# Nanobody variants against the Coccinia grandis lectin

The target is the lectin from Coccinia grandis: LNQEKLSSTHFLLFPRAATLTWSDDTRYWSWNPVDFCGYQLEEAQLSRVSWFDCRWTVNTTDLKTNVWYNVFLKVQMGSGASGWNTPLNLELEMPNGSKQASQVVLNDRPRDVWFKLQMGNLMVSDSETCGALRMSLYNHQTNWKMGATLGPLALEA

The starting nanobody, numbered sequentially along its chain: EVQLVESGGGLVQAGGSLRLSCAASGFTVSTNDMGWYRQAPGKQRVVVASISSSGSTAYPDSVKGRFTISRDNAKNTVYLQMNSLKPEDTAVYYCAKIDPDDDDDGFHWGQGTQVTVSS

All structures and binding effects here come from computer modelling rather than measurement.

## Positions across the three CDRs

Relative to the starting nanobody, our first baseline, Pro100Tyr in CDR3 is predicted to weaken the interaction. Neither version settles reliably on the lectin, so there are no contacts to compare. Proline restricts the backbone, and a bulky tyrosine may cost the loop a useful shape.

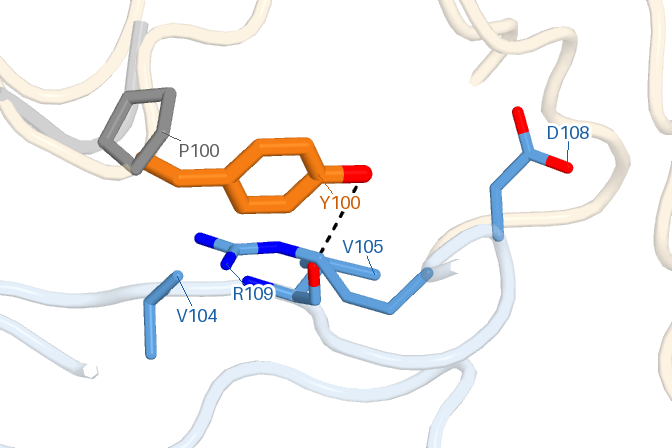
Pro100Tyr with the old binder laid onto the new pose, showing the old side chain in gray, the new one in orange and target Val104, Val105, Asp108 and Arg109 in blue. Throughout, dashed lines are the polar contacts of just the one model drawn; a bond that most other predictions lack is treated as absent in the text.

Should Phe107Ile in CDR3 be adopted, the target is expected to be held more weakly. The binding mode is uncertain both before and after. One possibility is that branched isoleucine, although hydrophobic, cannot stand in for a flat ring.

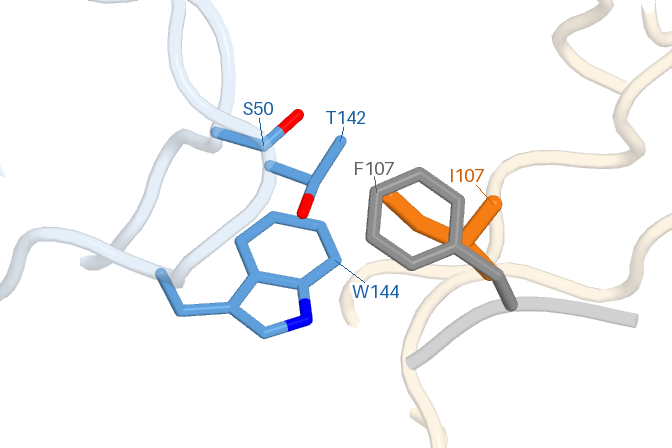
Phe107Ile with target Ser50, Thr142 and Trp144.

As long as it carries Asp33Pro in CDR1, the binder is predicted to underperform the baseline. No dependable contacts explain this. The mutation removes both a negative charge and a backbone NH, and either loss could matter.

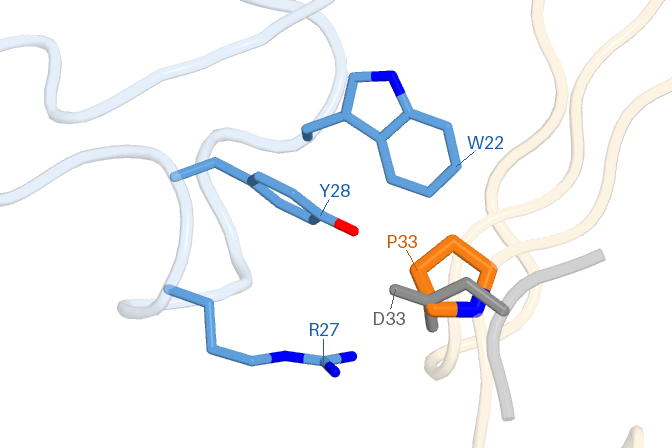
Asp33Pro with target Trp22, Arg27 and Tyr28.

The computed affinity with Ser54Gly in CDR2 about equals that of the baseline. Placement on the target remains unresolved, but the tie suggests that this serine's hydroxyl contributes little. The binder keeps Ser54.

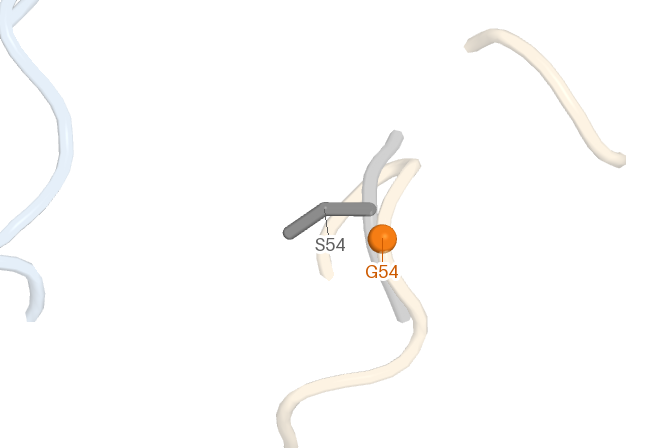
Ser54Gly, with no target residue close enough to draw.

Compared with the baseline, Gly106Val in CDR3 makes the modelled interaction weaker. Neither complex is defined well enough to show why. Glycine can adopt backbone angles that valine cannot, so the loop may need that freedom, or simply the space.

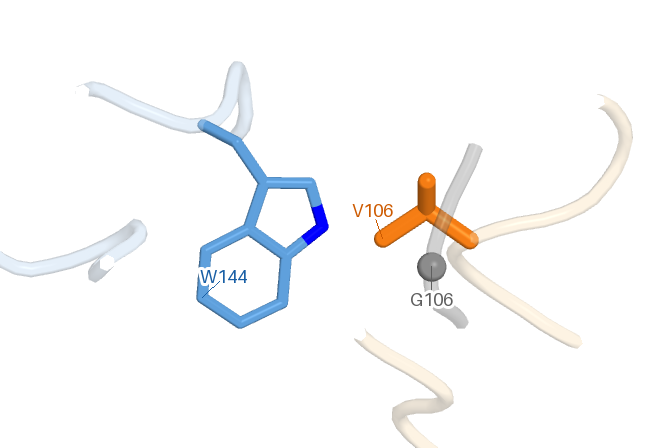
Gly106Val with target Trp144.

If Phe107Tyr is adopted in CDR3, the target is predicted to be held about equally tightly, and the phenylalanine stays. There are still no trustworthy contacts. However, tyrosine keeps the ring that isoleucine lacks, which suggests that aromatic shape matters here and an added hydroxyl is tolerated.

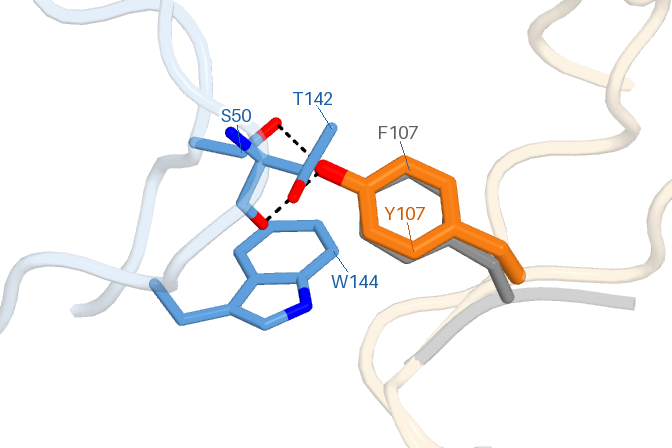
Phe107Tyr with target Ser50, Thr142 and Trp144.

With Ala58Glu in CDR2, the nanobody is expected to outbind the baseline. The alanine version has no clear docking position, whereas this design does, with Glu58 resting against target Thr21. The longer, polar side chain plausibly reaches a loop surface that a methyl group cannot. Ala58Glu is carried forward as the new baseline.

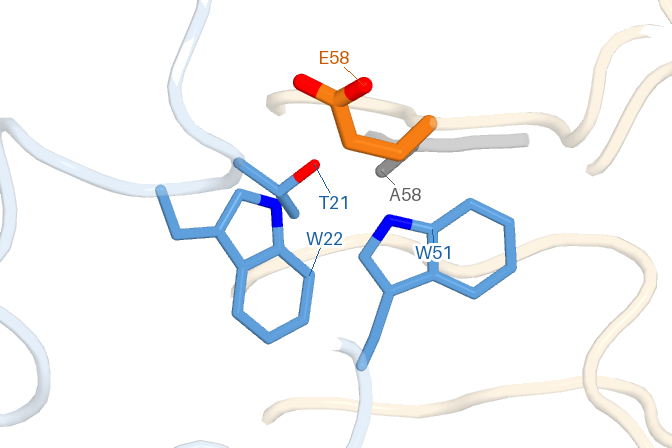
Ala58Glu with target Thr21, Trp22 and Trp51.

## CDR3 and the target's Trp144 and Arg48

The predicted affinity with Asp105Tyr in CDR3 trails that of the baseline by a wide margin. Binder Asp105 has a backbone hydrogen bond to target Trp144, and with tyrosine the complex is no longer well defined. Even a backbone contact can depend on the side chain, and the small acid may help this stretch of loop hold its shape.

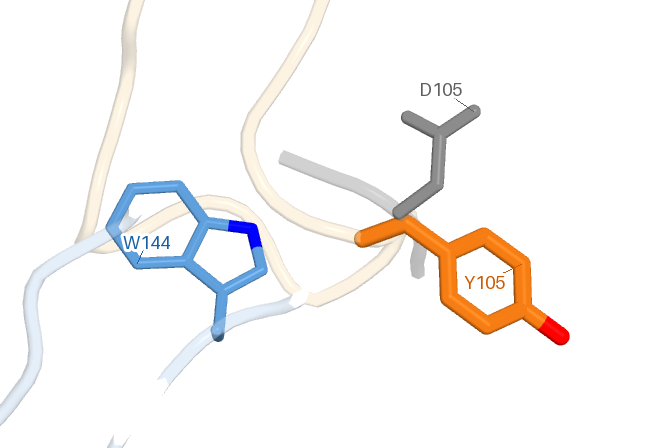
Asp105Tyr with target Trp144.

Relative to the baseline, Pro100Leu makes the computed interaction far weaker. Binder Pro100 nestles against target Arg27, Tyr28 and Trp144 and has a backbone hydrogen bond to target Arg48. The leucine design has no dependable placement. Since leucine is also nonpolar, the likely loss is proline's compact, rigid ring, which would fit the tyrosine result too.

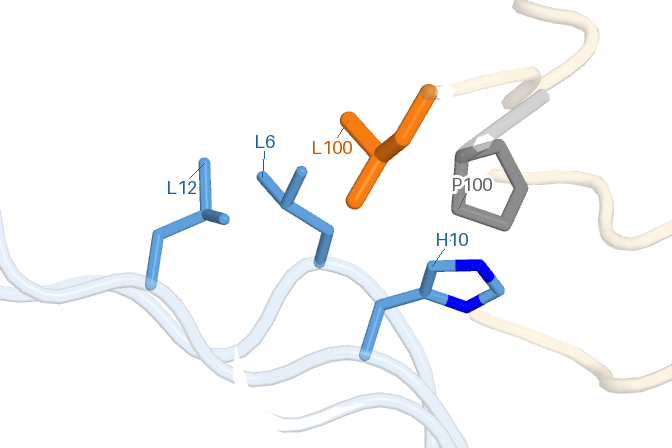
Pro100Leu with the old binder laid onto the new pose, near target Leu6, His10 and Leu12.

Should Phe107Met be adopted, the modelled hold on the target will be weaker. In this baseline, binder Phe107 lies against target Ser50, Thr142 and Trp144, while methionine leaves the docking uncertain. As with isoleucine, a nonaromatic side chain seems a poor replacement for a ring beside the target's tryptophan.

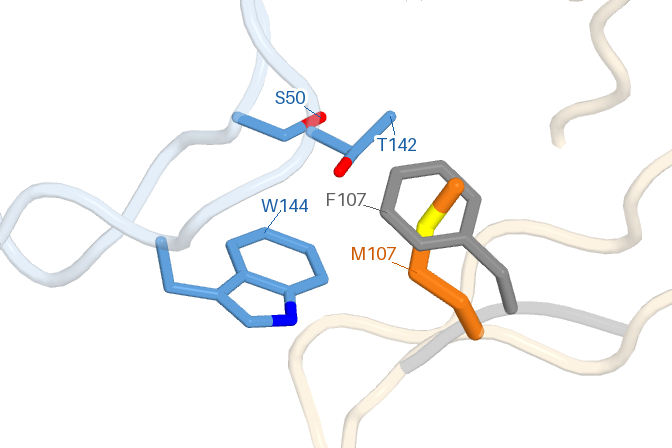
Phe107Met with target Ser50, Thr142 and Trp144.

As long as Asp105Trp is included, the binder is predicted to fall far short of the baseline. The defined binding mode disappears, so the backbone hydrogen bond to target Trp144 can no longer be assigned. Both large aromatics fare badly here, though they cannot tell us whether added bulk or lost charge is responsible.

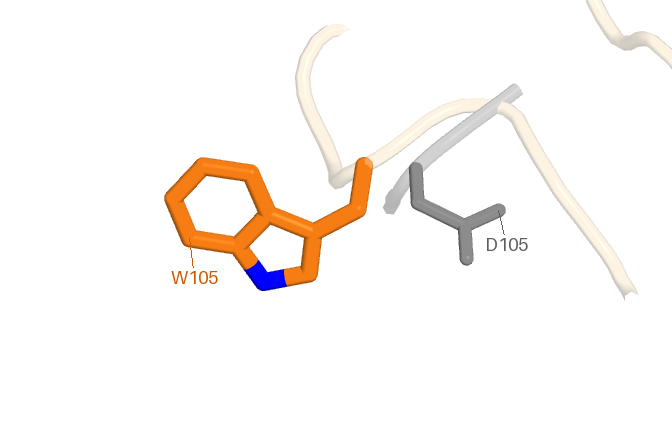
Asp105Trp, with no target residue near enough to be shown.

The expected affinity with Ile98Tyr in CDR3 lies far below the baseline's. Binder Ile98 touches target Trp144, and the tyrosine design cannot be placed with confidence. Binder Pro100 and Phe107 already gather around that tryptophan, so there may be no room for another ring.

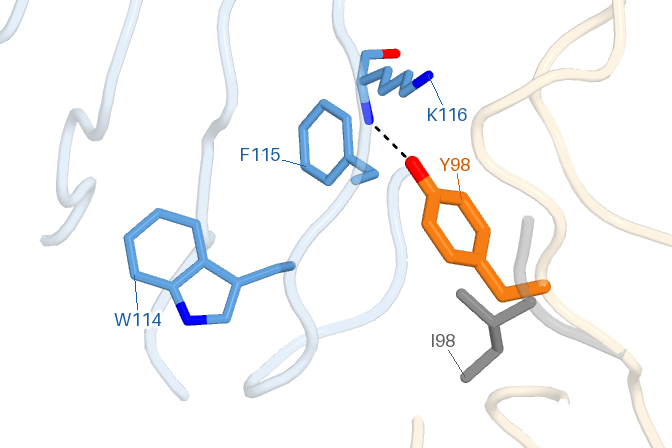
Ile98Tyr with the old binder laid onto the new pose, near target Trp114, Phe115 and Lys116.

Against the baseline, Pro100Val makes the predicted interaction weaker. Proline's seat among target Arg27, Tyr28 and Trp144, with its backbone hydrogen bond to target Arg48, gives way to an unresolved complex. Valine is close to proline in size and costs less than leucine, but it still falls short, which suggests that the backbone constraint matters as well as compactness.

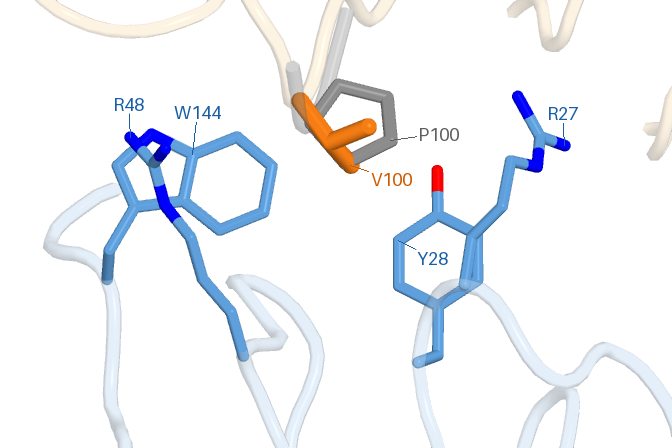
Pro100Val with target Arg27, Tyr28, Arg48 and Trp144.

Should Asp103Leu in CDR3 be adopted, the target is expected to be held far more tightly. The aspartate has no consistent partner, whereas leucine leans on target Arg48. An acid might look like the natural match for arginine, but arginine also has a hydrocarbon stem, which probably suits leucine.

Elsewhere, binder Arg45 gains a backbone hydrogen bond to target Thr142, and binder Glu58 a hydrogen bond to target Thr21. Binder Gln44 loses its hydrogen bond to target Gln141, and binder Phe107 its contact with target Ser50, so some of the effect may come from a wider adjustment. Asp103Leu joins Ala58Glu in the baseline.

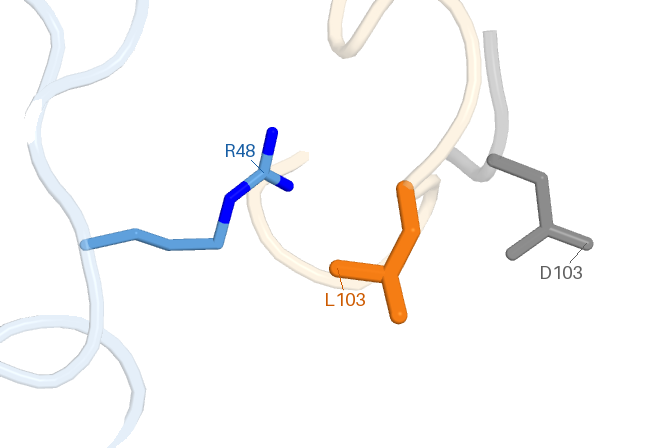
Asp103Leu with target Arg48.

## CDR2 beside the target's Trp22, and the edge of CDR3

As long as Ser52Arg in CDR2 is included, the binder is predicted to outbind the baseline slightly. The serine already touches target Trp22. Arginine keeps that contact and adds salt bridges to target Asp24 and Asp25, so a long, positive side chain appears well matched to this acidic loop.

In the framework, binder Gln44, Arg45 and Val46 come to rest against target Gln141, Thr142 and His140, respectively. In exchange, binder Asp33 loses contact with target Trp22, and the hydrogen bonds just gained by binder Arg45 and Glu58 disappear. These trades may explain why the benefit is small. Ser52Arg is carried forward alongside Ala58Glu and Asp103Leu.

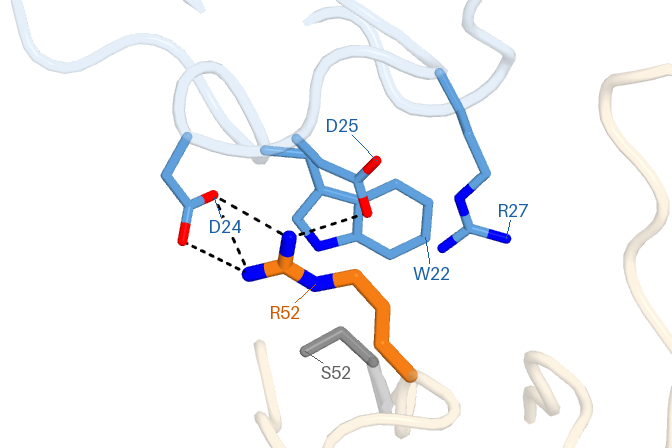
Ser52Arg with target Trp22, Asp24, Asp25 and Arg27.

The computed affinity conferred by Ser50Val in the binder's CDR2 roughly equals that of the baseline. Serine and valine both sit against target Trp22 and Trp51, so this spot seems to accept a small side chain whether polar or not. Binder Arg45 gains a hydrogen bond between its backbone and that of target Thr142, binder Glu58 gains one to target Trp22, and binder Asp101 meets target Arg27. The extra contacts bring no clear advantage, and the baseline keeps its serine.

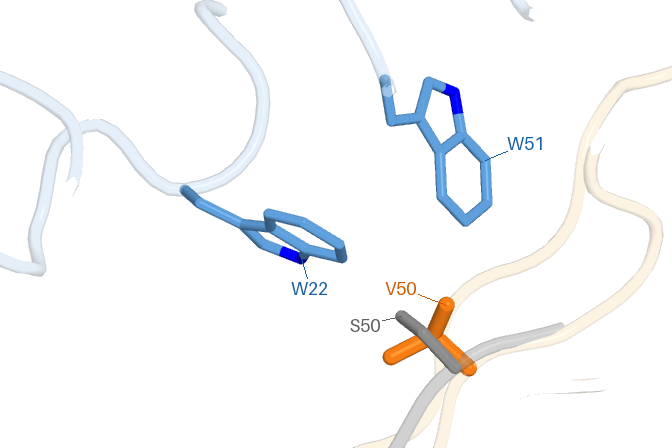
Ser50Val with target Trp22 and Trp51.

Relative to the baseline, Arg52Tyr makes the modelled interaction far weaker. Arginine lies against target Trp22 while pairing with target Asp24 and Asp25, and the tyrosine design finds no reliable position. A ring could in principle stack on the tryptophan, but it cannot form salt bridges, and its width may be hard to accommodate.

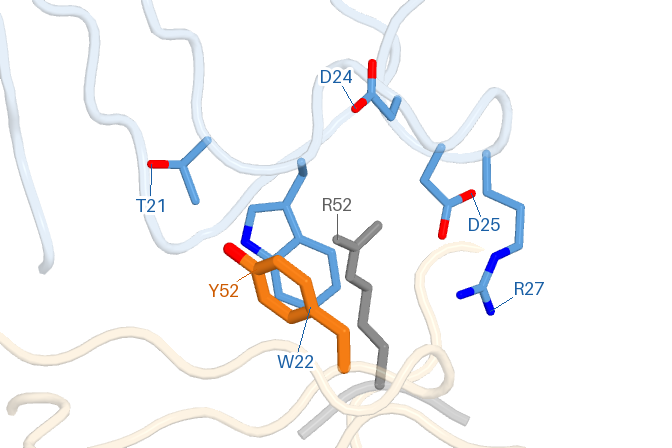
Arg52Tyr with target Thr21, Trp22, Asp24, Asp25 and Arg27.

If Gly106Lys is adopted in CDR3, the target is predicted to be held far more weakly. Glycine only grazes target Trp144, and lysine finds no lasting partner. Around it, binder Ile98 gains contact with target Trp22, while binder Pro100 comes against target Arg48 and binder Asp105 forms a salt bridge with that arginine. Meanwhile, binder Leu103 leaves target Arg48, and binder Phe107 loses the contact with target Ser50 that it has in this baseline. Together with the valine result, this suggests that a side chain at position 106 disturbs the arrangement of the loop.

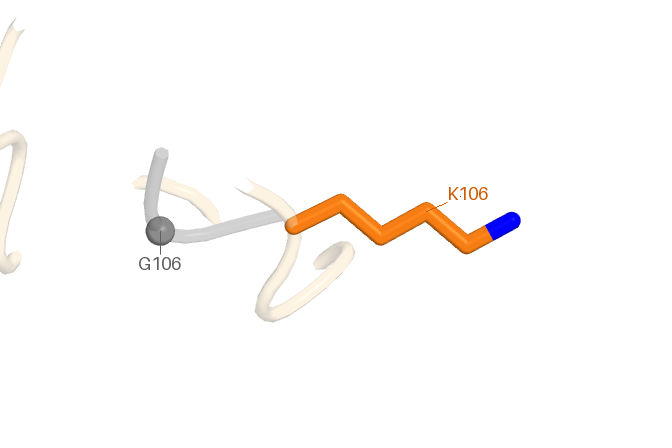
Gly106Lys with the old binder laid onto the new pose and no target residue close enough to draw.

With Arg52Val in CDR2, the binder is expected to underperform the baseline by a wide margin. Arginine's contacts with target Trp22, Asp24 and Asp25 give way to an uncertain binding mode, and short, neutral valine cannot pair with either acid. Lost charge is probably only part of the reason, since serine is also neutral and trails arginine just slightly. Valine and tyrosine may both fit this polar spot poorly in their own right.

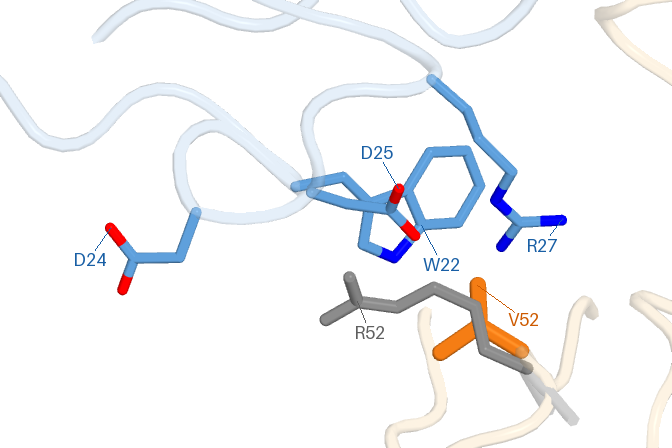
Arg52Val with target Trp22, Asp24, Asp25 and Arg27.

## The interface as a whole

The best design combines Ser52Arg, Ala58Glu and Asp103Leu. It is predicted to bind far more strongly than the starting nanobody, and its modelled interface is well defined.

Its sequence is: EVQLVESGGGLVQAGGSLRLSCAASGFTVSTNDMGWYRQAPGKQRVVVASIRSSGSTEYPDSVKGRFTISRDNAKNTVYLQMNSLKPEDTAVYYCAKIDPDDLDDGFHWGQGTQVTVSS

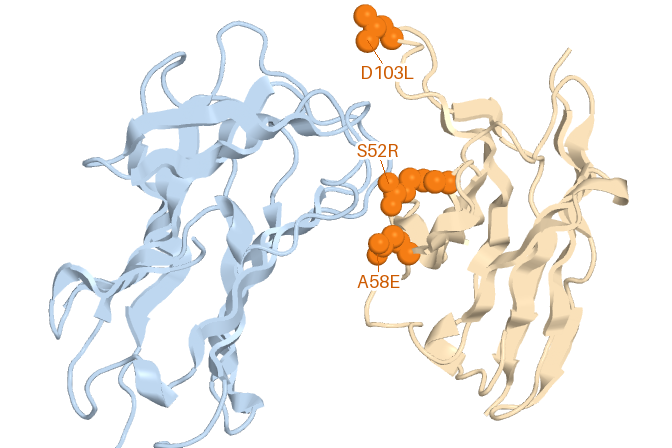
The whole final complex, with the target in pale blue, the binder in pale orange and the side chains introduced by Ser52Arg, Ala58Glu and Asp103Leu as orange spheres.

The predictions favor a CDR3 that fits closely around target Trp144 and Arg48. That means isoleucine at binder position 98, rigid proline at 100, an aromatic ring at 107 and a hydrophobic leucine at 103, which gives the largest gain. Binder Asp105 and Gly106 are best kept, probably because they support the loop's shape.

Along the target loop from Trp22 to Tyr28, the predictions favor complementary charges. Binder Arg52 pairs with target Asp24 and Asp25, while binder Asp33 forms a salt bridge with target Arg27 and a hydrogen bond to target Tyr28. Glutamate is preferred over alanine at binder position 58, where it ends up against target Trp22 and Trp51, and either serine or valine serves at binder position 50.

The framework also takes part, although no mutation tests it. Binder Tyr37, Gln44 through Val47, and Trp109 cover the target loop from His140 to Thr142. Binder Val47 and Pro60 touch target Trp51, and binder Asp61 forms a salt bridge with target Arg55.

On the binder, the predictions argue against aromatic bulk at 52, 98, 100 and 105, valine at 52, leucine or valine at 100, proline at 33, an added side chain at 106 and nonaromatic replacements at 107.